Nanobody design against a plant protein kinase domain

The target is a segment of a kinase-domain protein from a flowering plant. The site is mostly helical, with nonpolar side chains lying among charged and polar ones.

Target sequence: MHYMAPEARMAAHKLSPKCDVYSFGIVLLEMLTGRTPDNGGINSDGKGLESFVRKAFRQRRPLTEIIDPMLLQEVHAKKQVVRAFHIALNCTELDPEVRPKMRLVSDSLDRI

Starting nanobody: QVQLQESGGGLVMTGGSLRLSCAVSGRTDDIDFIAWFRQAPGKEREFVSGMNPVLGTTYSADSVKDRFTISRDKTKNTVYLQMNSLKPEDTAVYYCAARLLGYPYSIRSADEYHYWGQGTQVTVSS

Modelled complex:
Amino acid sequence: MHYMAPEARMAAHKLSPKCDVYSFGIVLLEMLTGRTPDNGGINSDGKGLESFVRKAFRQRRPLTEIIDPMLLQEVHAKKQVVRAFHIALNCTELDPEVRPKMRLVSDSLDRI
Amino acid sequence: QVQLQESGGGLVMTGGSLRLSCAVSGRTDDIDFIAWFRQAPGKEREFVSGMNPVLGTTYSADSVKDRFTISRDKTKNTVYLQMNSLKPEDTAVYYCAARLLGYPYSIRSADEYHYWGQGTQVTVSS
């Protein structure tokens, strides 16, 4: 449900390779935050993990409040963490045409 | 906290070229899109071209995609709009704008962009 791209949930069943990119973006957010995509509404406003992370960035919350605590002890490059969140959130863009192709996602992650 | 300053506008003949620059300064860590918009007299601002500075992807309006190229100099934190084969209908004030990470999902909507430059006039004459 929360892994499925919004357009794939529409009655028209708008499936494309960009739906897989969206799902990957949600998995990446799960890895970065240590949070499940659907924690029974604890992500507030009835929204999923993607919405929670976007809200945290809009509010400019410290990364230490967003990152999986298990990762905090091993992560010392703030730019790399921010870049990973950028990639994940761009994978979950509402407009499928704005989402990167999977090859670019993979290449970008290798360069962080 | 983000400042954008455009330069490079001016008067140019039809068929000519201009390069606009947008210097980006301040807290830039959470900018996810930088875009050029333009506003002709009596019209609303419209999306011209934009880019994702992390992924390097670029997007342009259909009306300009064969003539305008957006690019970035990472070392100077400057975004450029190369405008070739200019037409009188390209006459407008051109604005550089930045969207913060985490905002709603339309790169083409001016309402999504939180920081704006002052604008630079581009005039294309026959």

Residues are numbered sequentially along each chain, without an antibody numbering scheme, and all changes are in the binder. Every structure and outcome here is computed, and none has been measured. Each mutant is built on and compared with the baseline, the best design up to that point.

1. Gly102Trp changes a CDR3 glycine whose backbone hydrogen-bonds to target Arg58. The mutant comes out behind in the prediction. No reliable bound arrangement emerges, so its contacts cannot be read. A bulky indole may not fit where the backbone runs so close to the target.

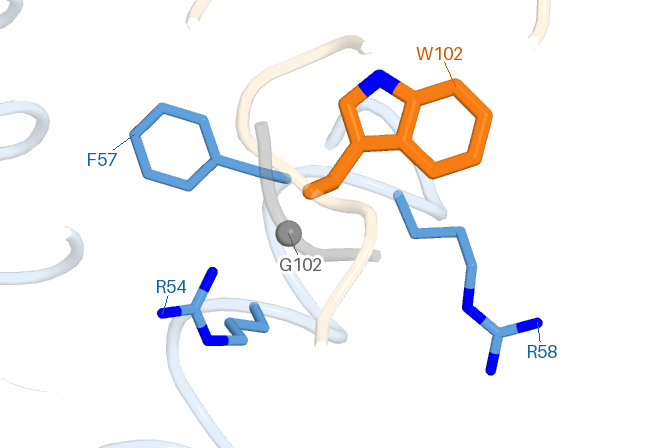
Gly102Trp near target Arg54, Phe57 and Arg58, with the old residue gray, the new one orange and the target's residues blue. The close-ups each come from a single predicted structure, whose polar contacts are dashed; a bond that most other predictions lack is treated as absent in the text.

2. Val54Asn replaces a CDR2 valine resting against target His86. The prediction puts it about level with the baseline, which stays. The asparagine hydrogen-bonds to His86, while binder Arg27 loses its packing on target Arg60. Trading a nonpolar contact for a polar one seems to be an even exchange here.

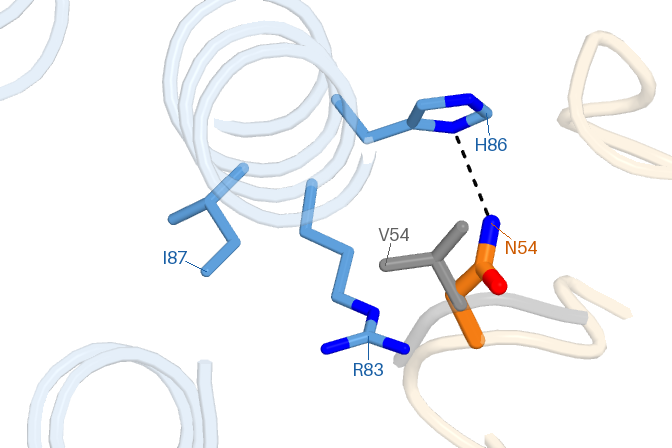
Val54Asn beside target Arg83, His86 and Ile87.

3. Val54His puts an imidazole at the same position, facing target His86. Again the predicted result is a tie, and valine remains. The new ring both packs and hydrogen-bonds with His86, and binder Arg27 again leaves target Arg60. The position appears tolerant, with no reward for an added hydrogen bond.

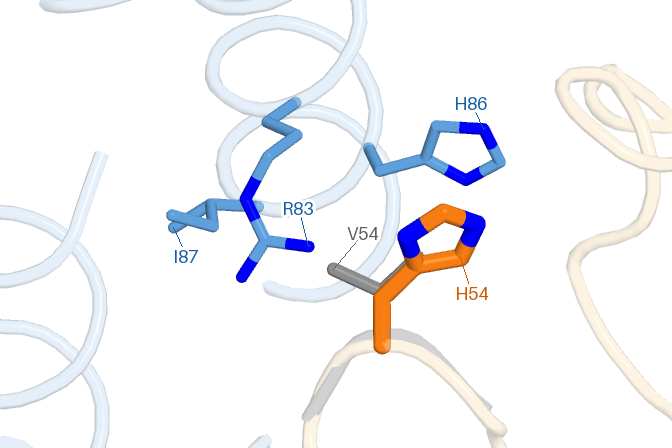
Val54His beside target Arg83, His86 and Ile87.

4. Asp32Asn alters a CDR1 aspartate lying close to the like-charged target Glu93. This mutant comes out ahead in the prediction and becomes the baseline. Asn32 hydrogen-bonds to target Asn90. The amide keeps nearly the same shape, so the gain probably comes from removing repulsion and supplying a hydrogen-bond donor.

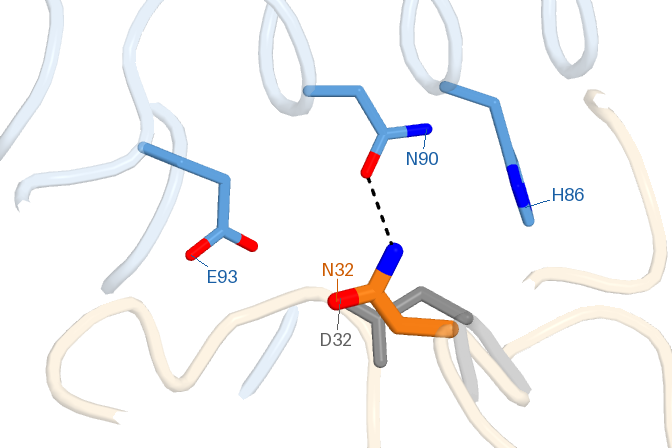
Asp32Asn with target His86, Asn90 and Glu93.

5. Tyr59His + Leu100His + Tyr105Trp spans CDR2 and CDR3. Tyr59 packs on target Val98 and hydrogen-bonds to its backbone, Leu100 grazes target Arg60, and Tyr105 lies against target Leu94. The combination comes out even in the prediction and is set aside. His59 keeps the packing without the bond, His100 meets target Phe57 and Arg58, and Trp105 stays on Leu94. Binder Asn32 switches from target Asn90 to Glu93, and binder Arg27 leaves Arg60. Gains and losses may cancel.

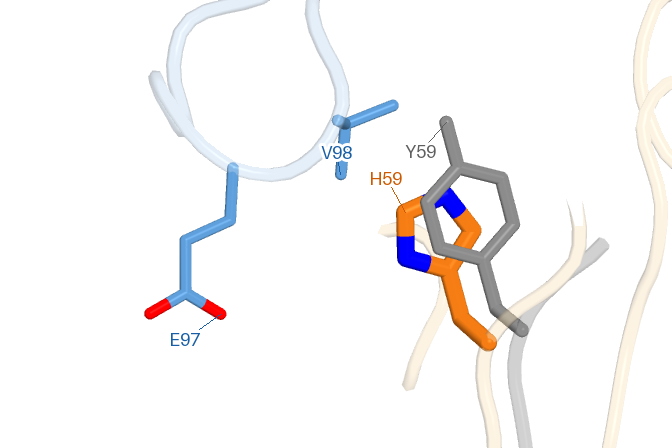
Tyr59His next to target Glu97 and Val98.

6. Tyr103Lys swaps out a CDR3 ring that lies against target Arg58. In the prediction it falls behind. The lysine only brushes target Arg54. It likely suffers from bringing positive charge toward these arginines while supplying nothing in place of the lost packing.

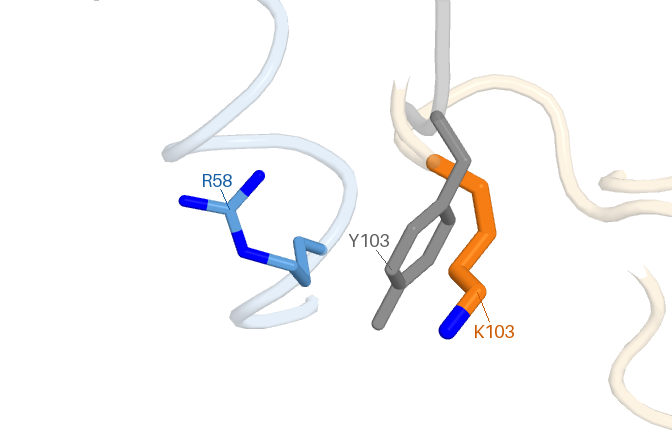
Tyr103Lys near target Arg58.

7. Asp29Tyr + Tyr59Phe + Tyr103Ala involves every CDR. Asp29 hydrogen-bonds through its backbone to target His86, Tyr59 packs and bonds at target Val98, and Tyr103 leans on target Arg58. The mutant comes out ahead in the prediction, and all three changes carry forward. Tyr29 retains the backbone bond, Phe59 keeps only the packing, and the Ala103 backbone bonds to target Arg54. That arginine loses its packing with binder Pro104 and now lies near the like-charged binder Arg99. No single change can be credited, but neither the hydroxyl at 59 nor the ring at 103 seems essential.

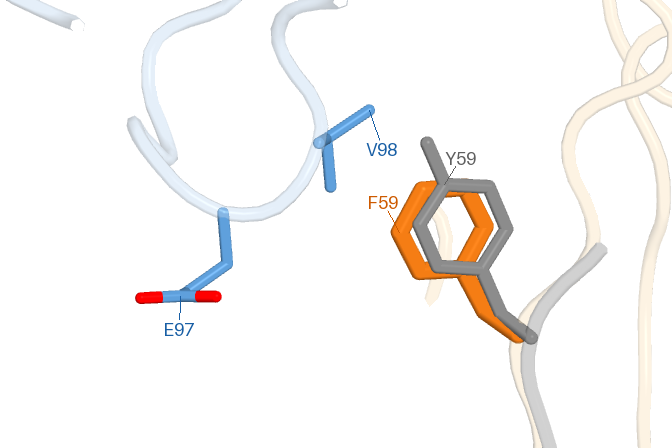
Tyr59Phe next to target Glu97 and Val98.

8. Pro104Glu replaces a CDR3 proline in light contact with target Arg54, Arg58 and Leu94. The prediction shows no real difference, so proline stays. Glu104 packs against both arginines and forms a salt bridge with Arg58. Desolvating the charge or loosening the loop may offset that attraction.

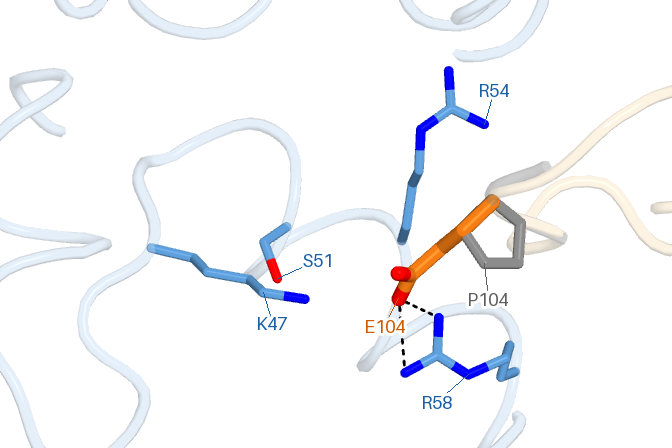
Pro104Glu with target Lys47, Ser51, Arg54 and Arg58.

9. Tyr29Ile + Phe59Ala + Gly102Asp changes residues that bond through the backbone to target His86 (Tyr29), cover target Val98 (Phe59) and bond through the backbone to target Arg58 (Gly102). It lands far behind in the prediction. The model finds no dependable placement for the binder. Losing the ring at 59 and crowding position 102 are plausible causes that cannot be separated.

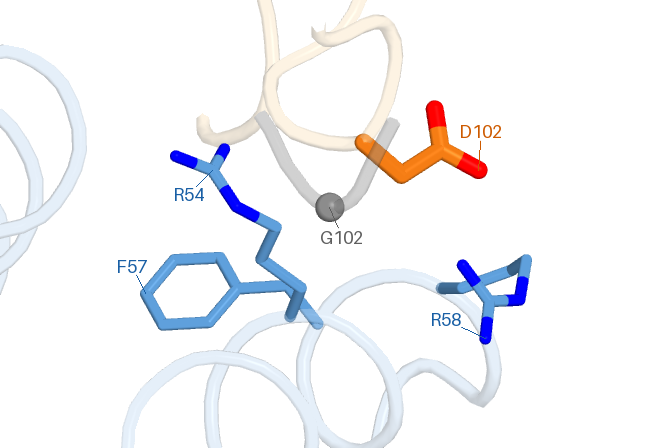
Gly102Asp near target Arg54, Phe57 and Arg58.

10. Asn52Asp + Phe59Trp + Leu101Met acts on the Asn52 hydrogen bond to target Asn90, the Phe59 contact with target Val98, and the Leu101 packing on target Phe57, His86 and Leu89. The prediction places it far behind. Yet Asp52 bonds to both His86 and Asn90, Trp59 stays on Val98 and bonds to the backbone of target Glu97, and Met101 extends to target Val82 and Phe85. Binder Pro104 gains packing on target Arg58, while binder Tyr29 loses its bond to His86. These contacts do not explain so large a drop, though partly burying Asp52 could be costly.

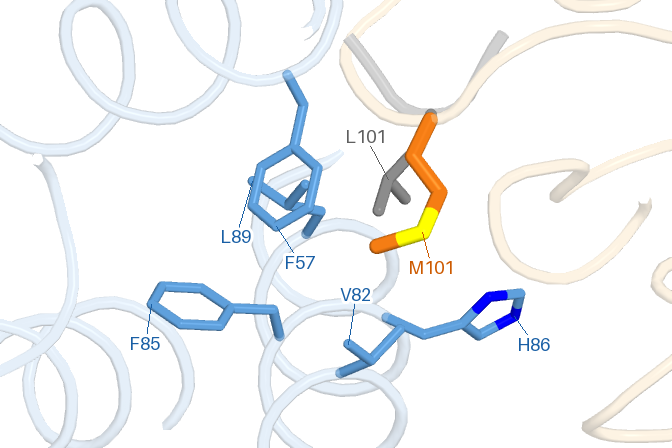
Leu101Met among target Phe57, Val82, Phe85, His86 and Leu89.

11. Tyr29Phe + Phe33Leu + Ala103Val alters Tyr29 and Ala103, whose backbones bond to target His86 and Arg54 respectively, and Phe33, which skims target Val98. This one comes out behind in the prediction. Phe29 keeps its bond, Leu33 makes no lasting contact, and Val103 only grazes target Arg54 and Glu93. Binder Arg99 is no longer near Arg54. The lost backbone bond at 103 may contribute, perhaps because a branched side chain shifts the loop.

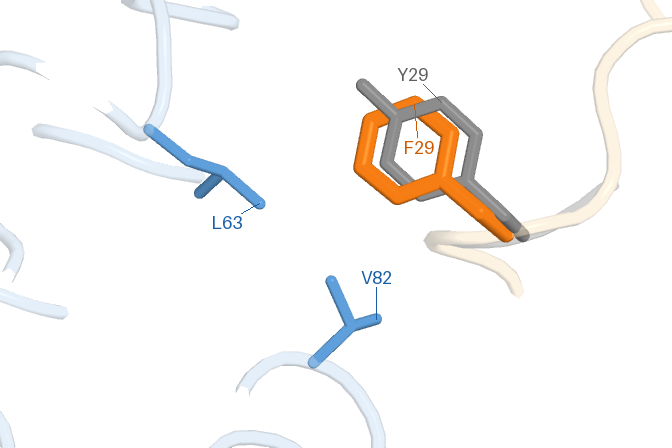
Tyr29Phe near target Leu63 and Val82.

12. Asp30Tyr replaces a CDR1 aspartate that began in a salt bridge with target Arg60 but now makes only glancing contact with it and target His86. The mutant moves ahead in the prediction and is the new baseline. Tyr30 packs on target Phe57, Lys78 and Val82. Further packing appears between binder Tyr29 and target Lys79, binder Leu55 and target Leu104, and binder Leu101 and target Phe85. The ring probably covers a largely nonpolar patch that aspartate could not use, seating the whole binder more closely.

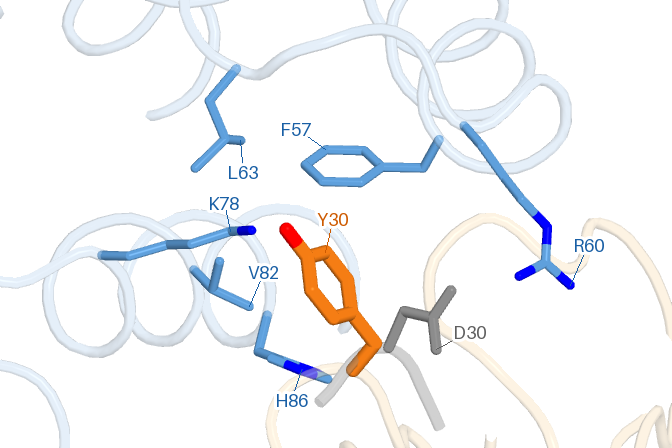
Asp30Tyr with target Phe57, Arg60, Leu63, Lys78, Val82 and His86.

13. His114Ser changes a CDR3 residue with no persistent target contact. The predicted standing is unchanged, and histidine stays. Serine makes no such contact either, as expected for a position away from the interface.

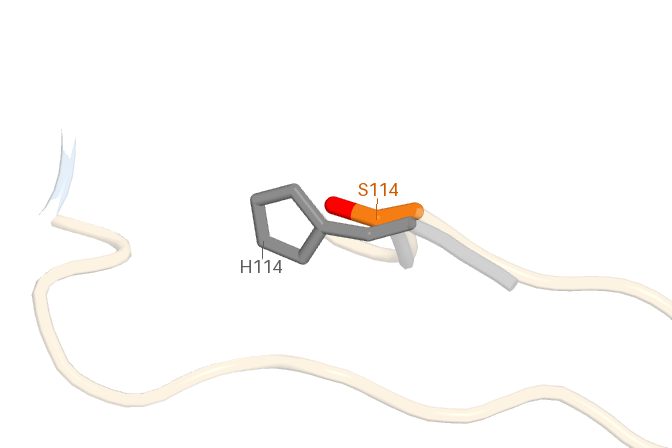
His114Ser, with no target residue near enough to be drawn.

14. Phe59Arg exchanges the ring on target Val98 for a long, charged side chain. It comes out far behind in the prediction. Arg59 bonds to the backbone of target Glu97 but gives up the Val98 packing. Binder Tyr30 loses target Val82, binder Asn32 loses target Asn90, and binder Arg99 moves away from target Arg54. These distant effects suggest that the ring helps position the entire binder.

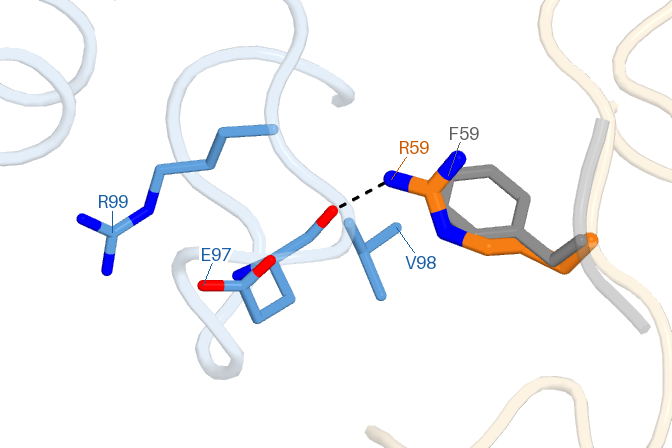
Phe59Arg beside target Glu97, Val98 and Arg99.

15. Arg27Ile + Ile31Val + Phe59Leu changes Arg27, near the like-charged target Lys78; Ile31, lightly touching target His86; and Phe59, on target Val98. The prediction has it behind the baseline. Ile27 has no stable contact, Val31 still brushes His86, and Leu59 hardly reaches Val98. Binder Arg108 gains a salt bridge with target Glu97. Weaker cover of Val98 is a likely cause, though it is not isolated.

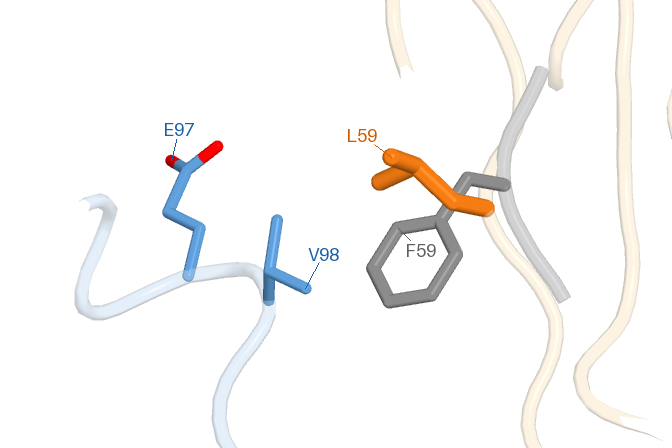
Phe59Leu next to target Glu97 and Val98.

16. Val54Ser + Leu101Arg + Gly102Asp replaces Val54 on target His86, Leu101 on target Phe57, Phe85, His86 and Leu89, and Gly102 with its backbone bond to target Arg58. The mutant falls far behind in the prediction. No convincing complex is modelled. Since position 54 tolerates other polar residues, suspicion falls on the charge in the nonpolar pocket and the lost glycine.

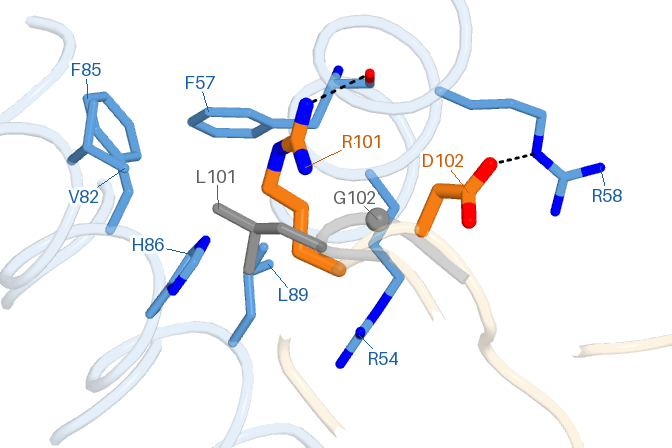
Leu101Arg + Gly102Asp with target Arg54, Phe57, Arg58, Phe85, His86 and Leu89.

17. Arg27Lys + Tyr30Glu + Leu101Glu changes Arg27 near target Lys78, along with Tyr30 and Leu101, which pack on the patch around target Phe57. It comes out far behind in the prediction. Lys27 makes no regular contact, and Glu30 forms a salt bridge with target Arg60. Glu101 remains against target Phe57, His86 and Leu89, pairs with target Arg54, and hydrogen-bonds to His86 and, through backbone, to Arg60. Binder Leu100 gains packing on Arg60, but binder Tyr29 leaves target Lys79 and binder Asn32 leaves target Asn90. The salt bridges apparently cannot repay lost aromatic packing and a partly buried carboxylate.

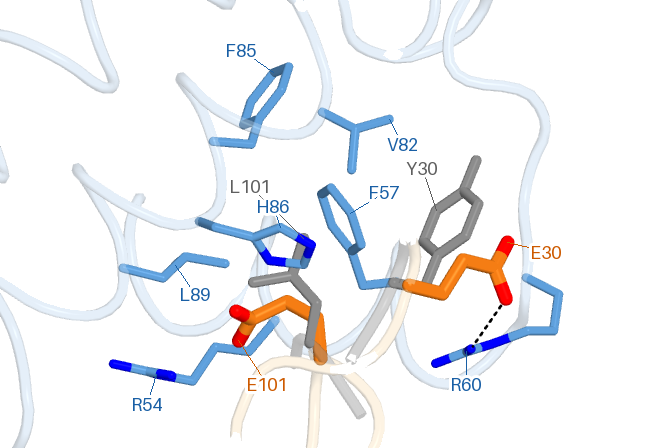
Tyr30Glu + Leu101Glu with target Arg54, Phe57, Arg60, Val82, His86 and Leu89.

18. Arg27Phe removes the positive charge near target Lys78. The mutant comes out level in the prediction, and arginine stays. Phe27 makes only slight contact with Lys78, suggesting that repulsion at this edge costs little.

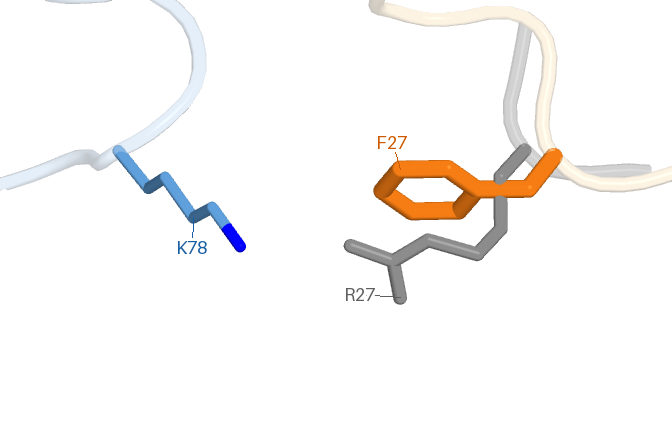
Arg27Phe near target Lys78.

The best design is mutant 12, which carries Asp29Tyr + Asp30Tyr + Asp32Asn + Tyr59Phe + Tyr103Ala. It comes out far ahead of the starting nanobody in the prediction, with a confidently modelled interface.

Final nanobody: QVQLQESGGGLVMTGGSLRLSCAVSGRTYYINFIAWFRQAPGKEREFVSGMNPVLGTTFSADSVKDRFTISRDKTKNTVYLQMNSLKPEDTAVYYCAARLLGAPYSIRSADEYHYWGQGTQVTVSS

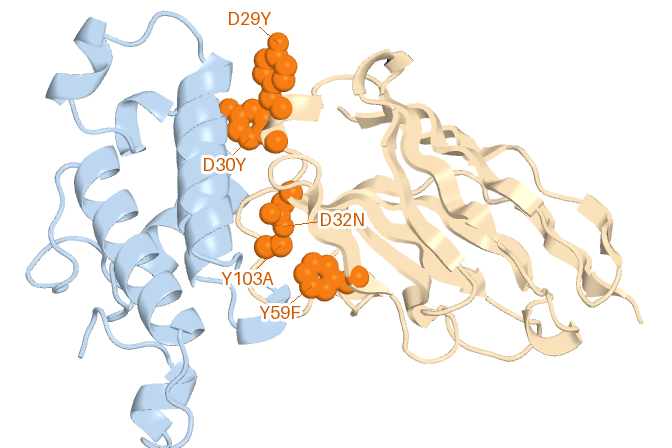
The final complex, with the target pale blue, the binder pale orange and side chains that differ from the start as orange spheres.

The predictions favor a binder that covers this target's nonpolar patches. They favor tyrosine at binder position 30 against target Phe57, Lys78 and Val82, leucine at 101 against target Phe57, Phe85, His86 and Leu89, and a ring such as phenylalanine at 59 over target Val98. Binder Tyr29, Leu55 and Ile107 add packing on target Lys79, Leu104 and Val98 respectively.

Around these, the predictions favor a neutral amide at binder position 32, which joins binder Asn52 in bonding to target Asn90, while binder Arg99 pairs with target Glu93. Binder Gly102 and Ala103 suit the close backbone approach to target Arg58 and Arg54. Binder positions 27, 54, 104 and 114 tolerate the single changes tried.

The predictions disfavor an acid facing target Glu93, lysine at binder position 103, arginine at 59 and tryptophan at 102. Combinations placing a charge at 101 or 102 also fare badly. Added salt bridges and hydrogen bonds bring no predicted benefit when they come at the expense of the central packing.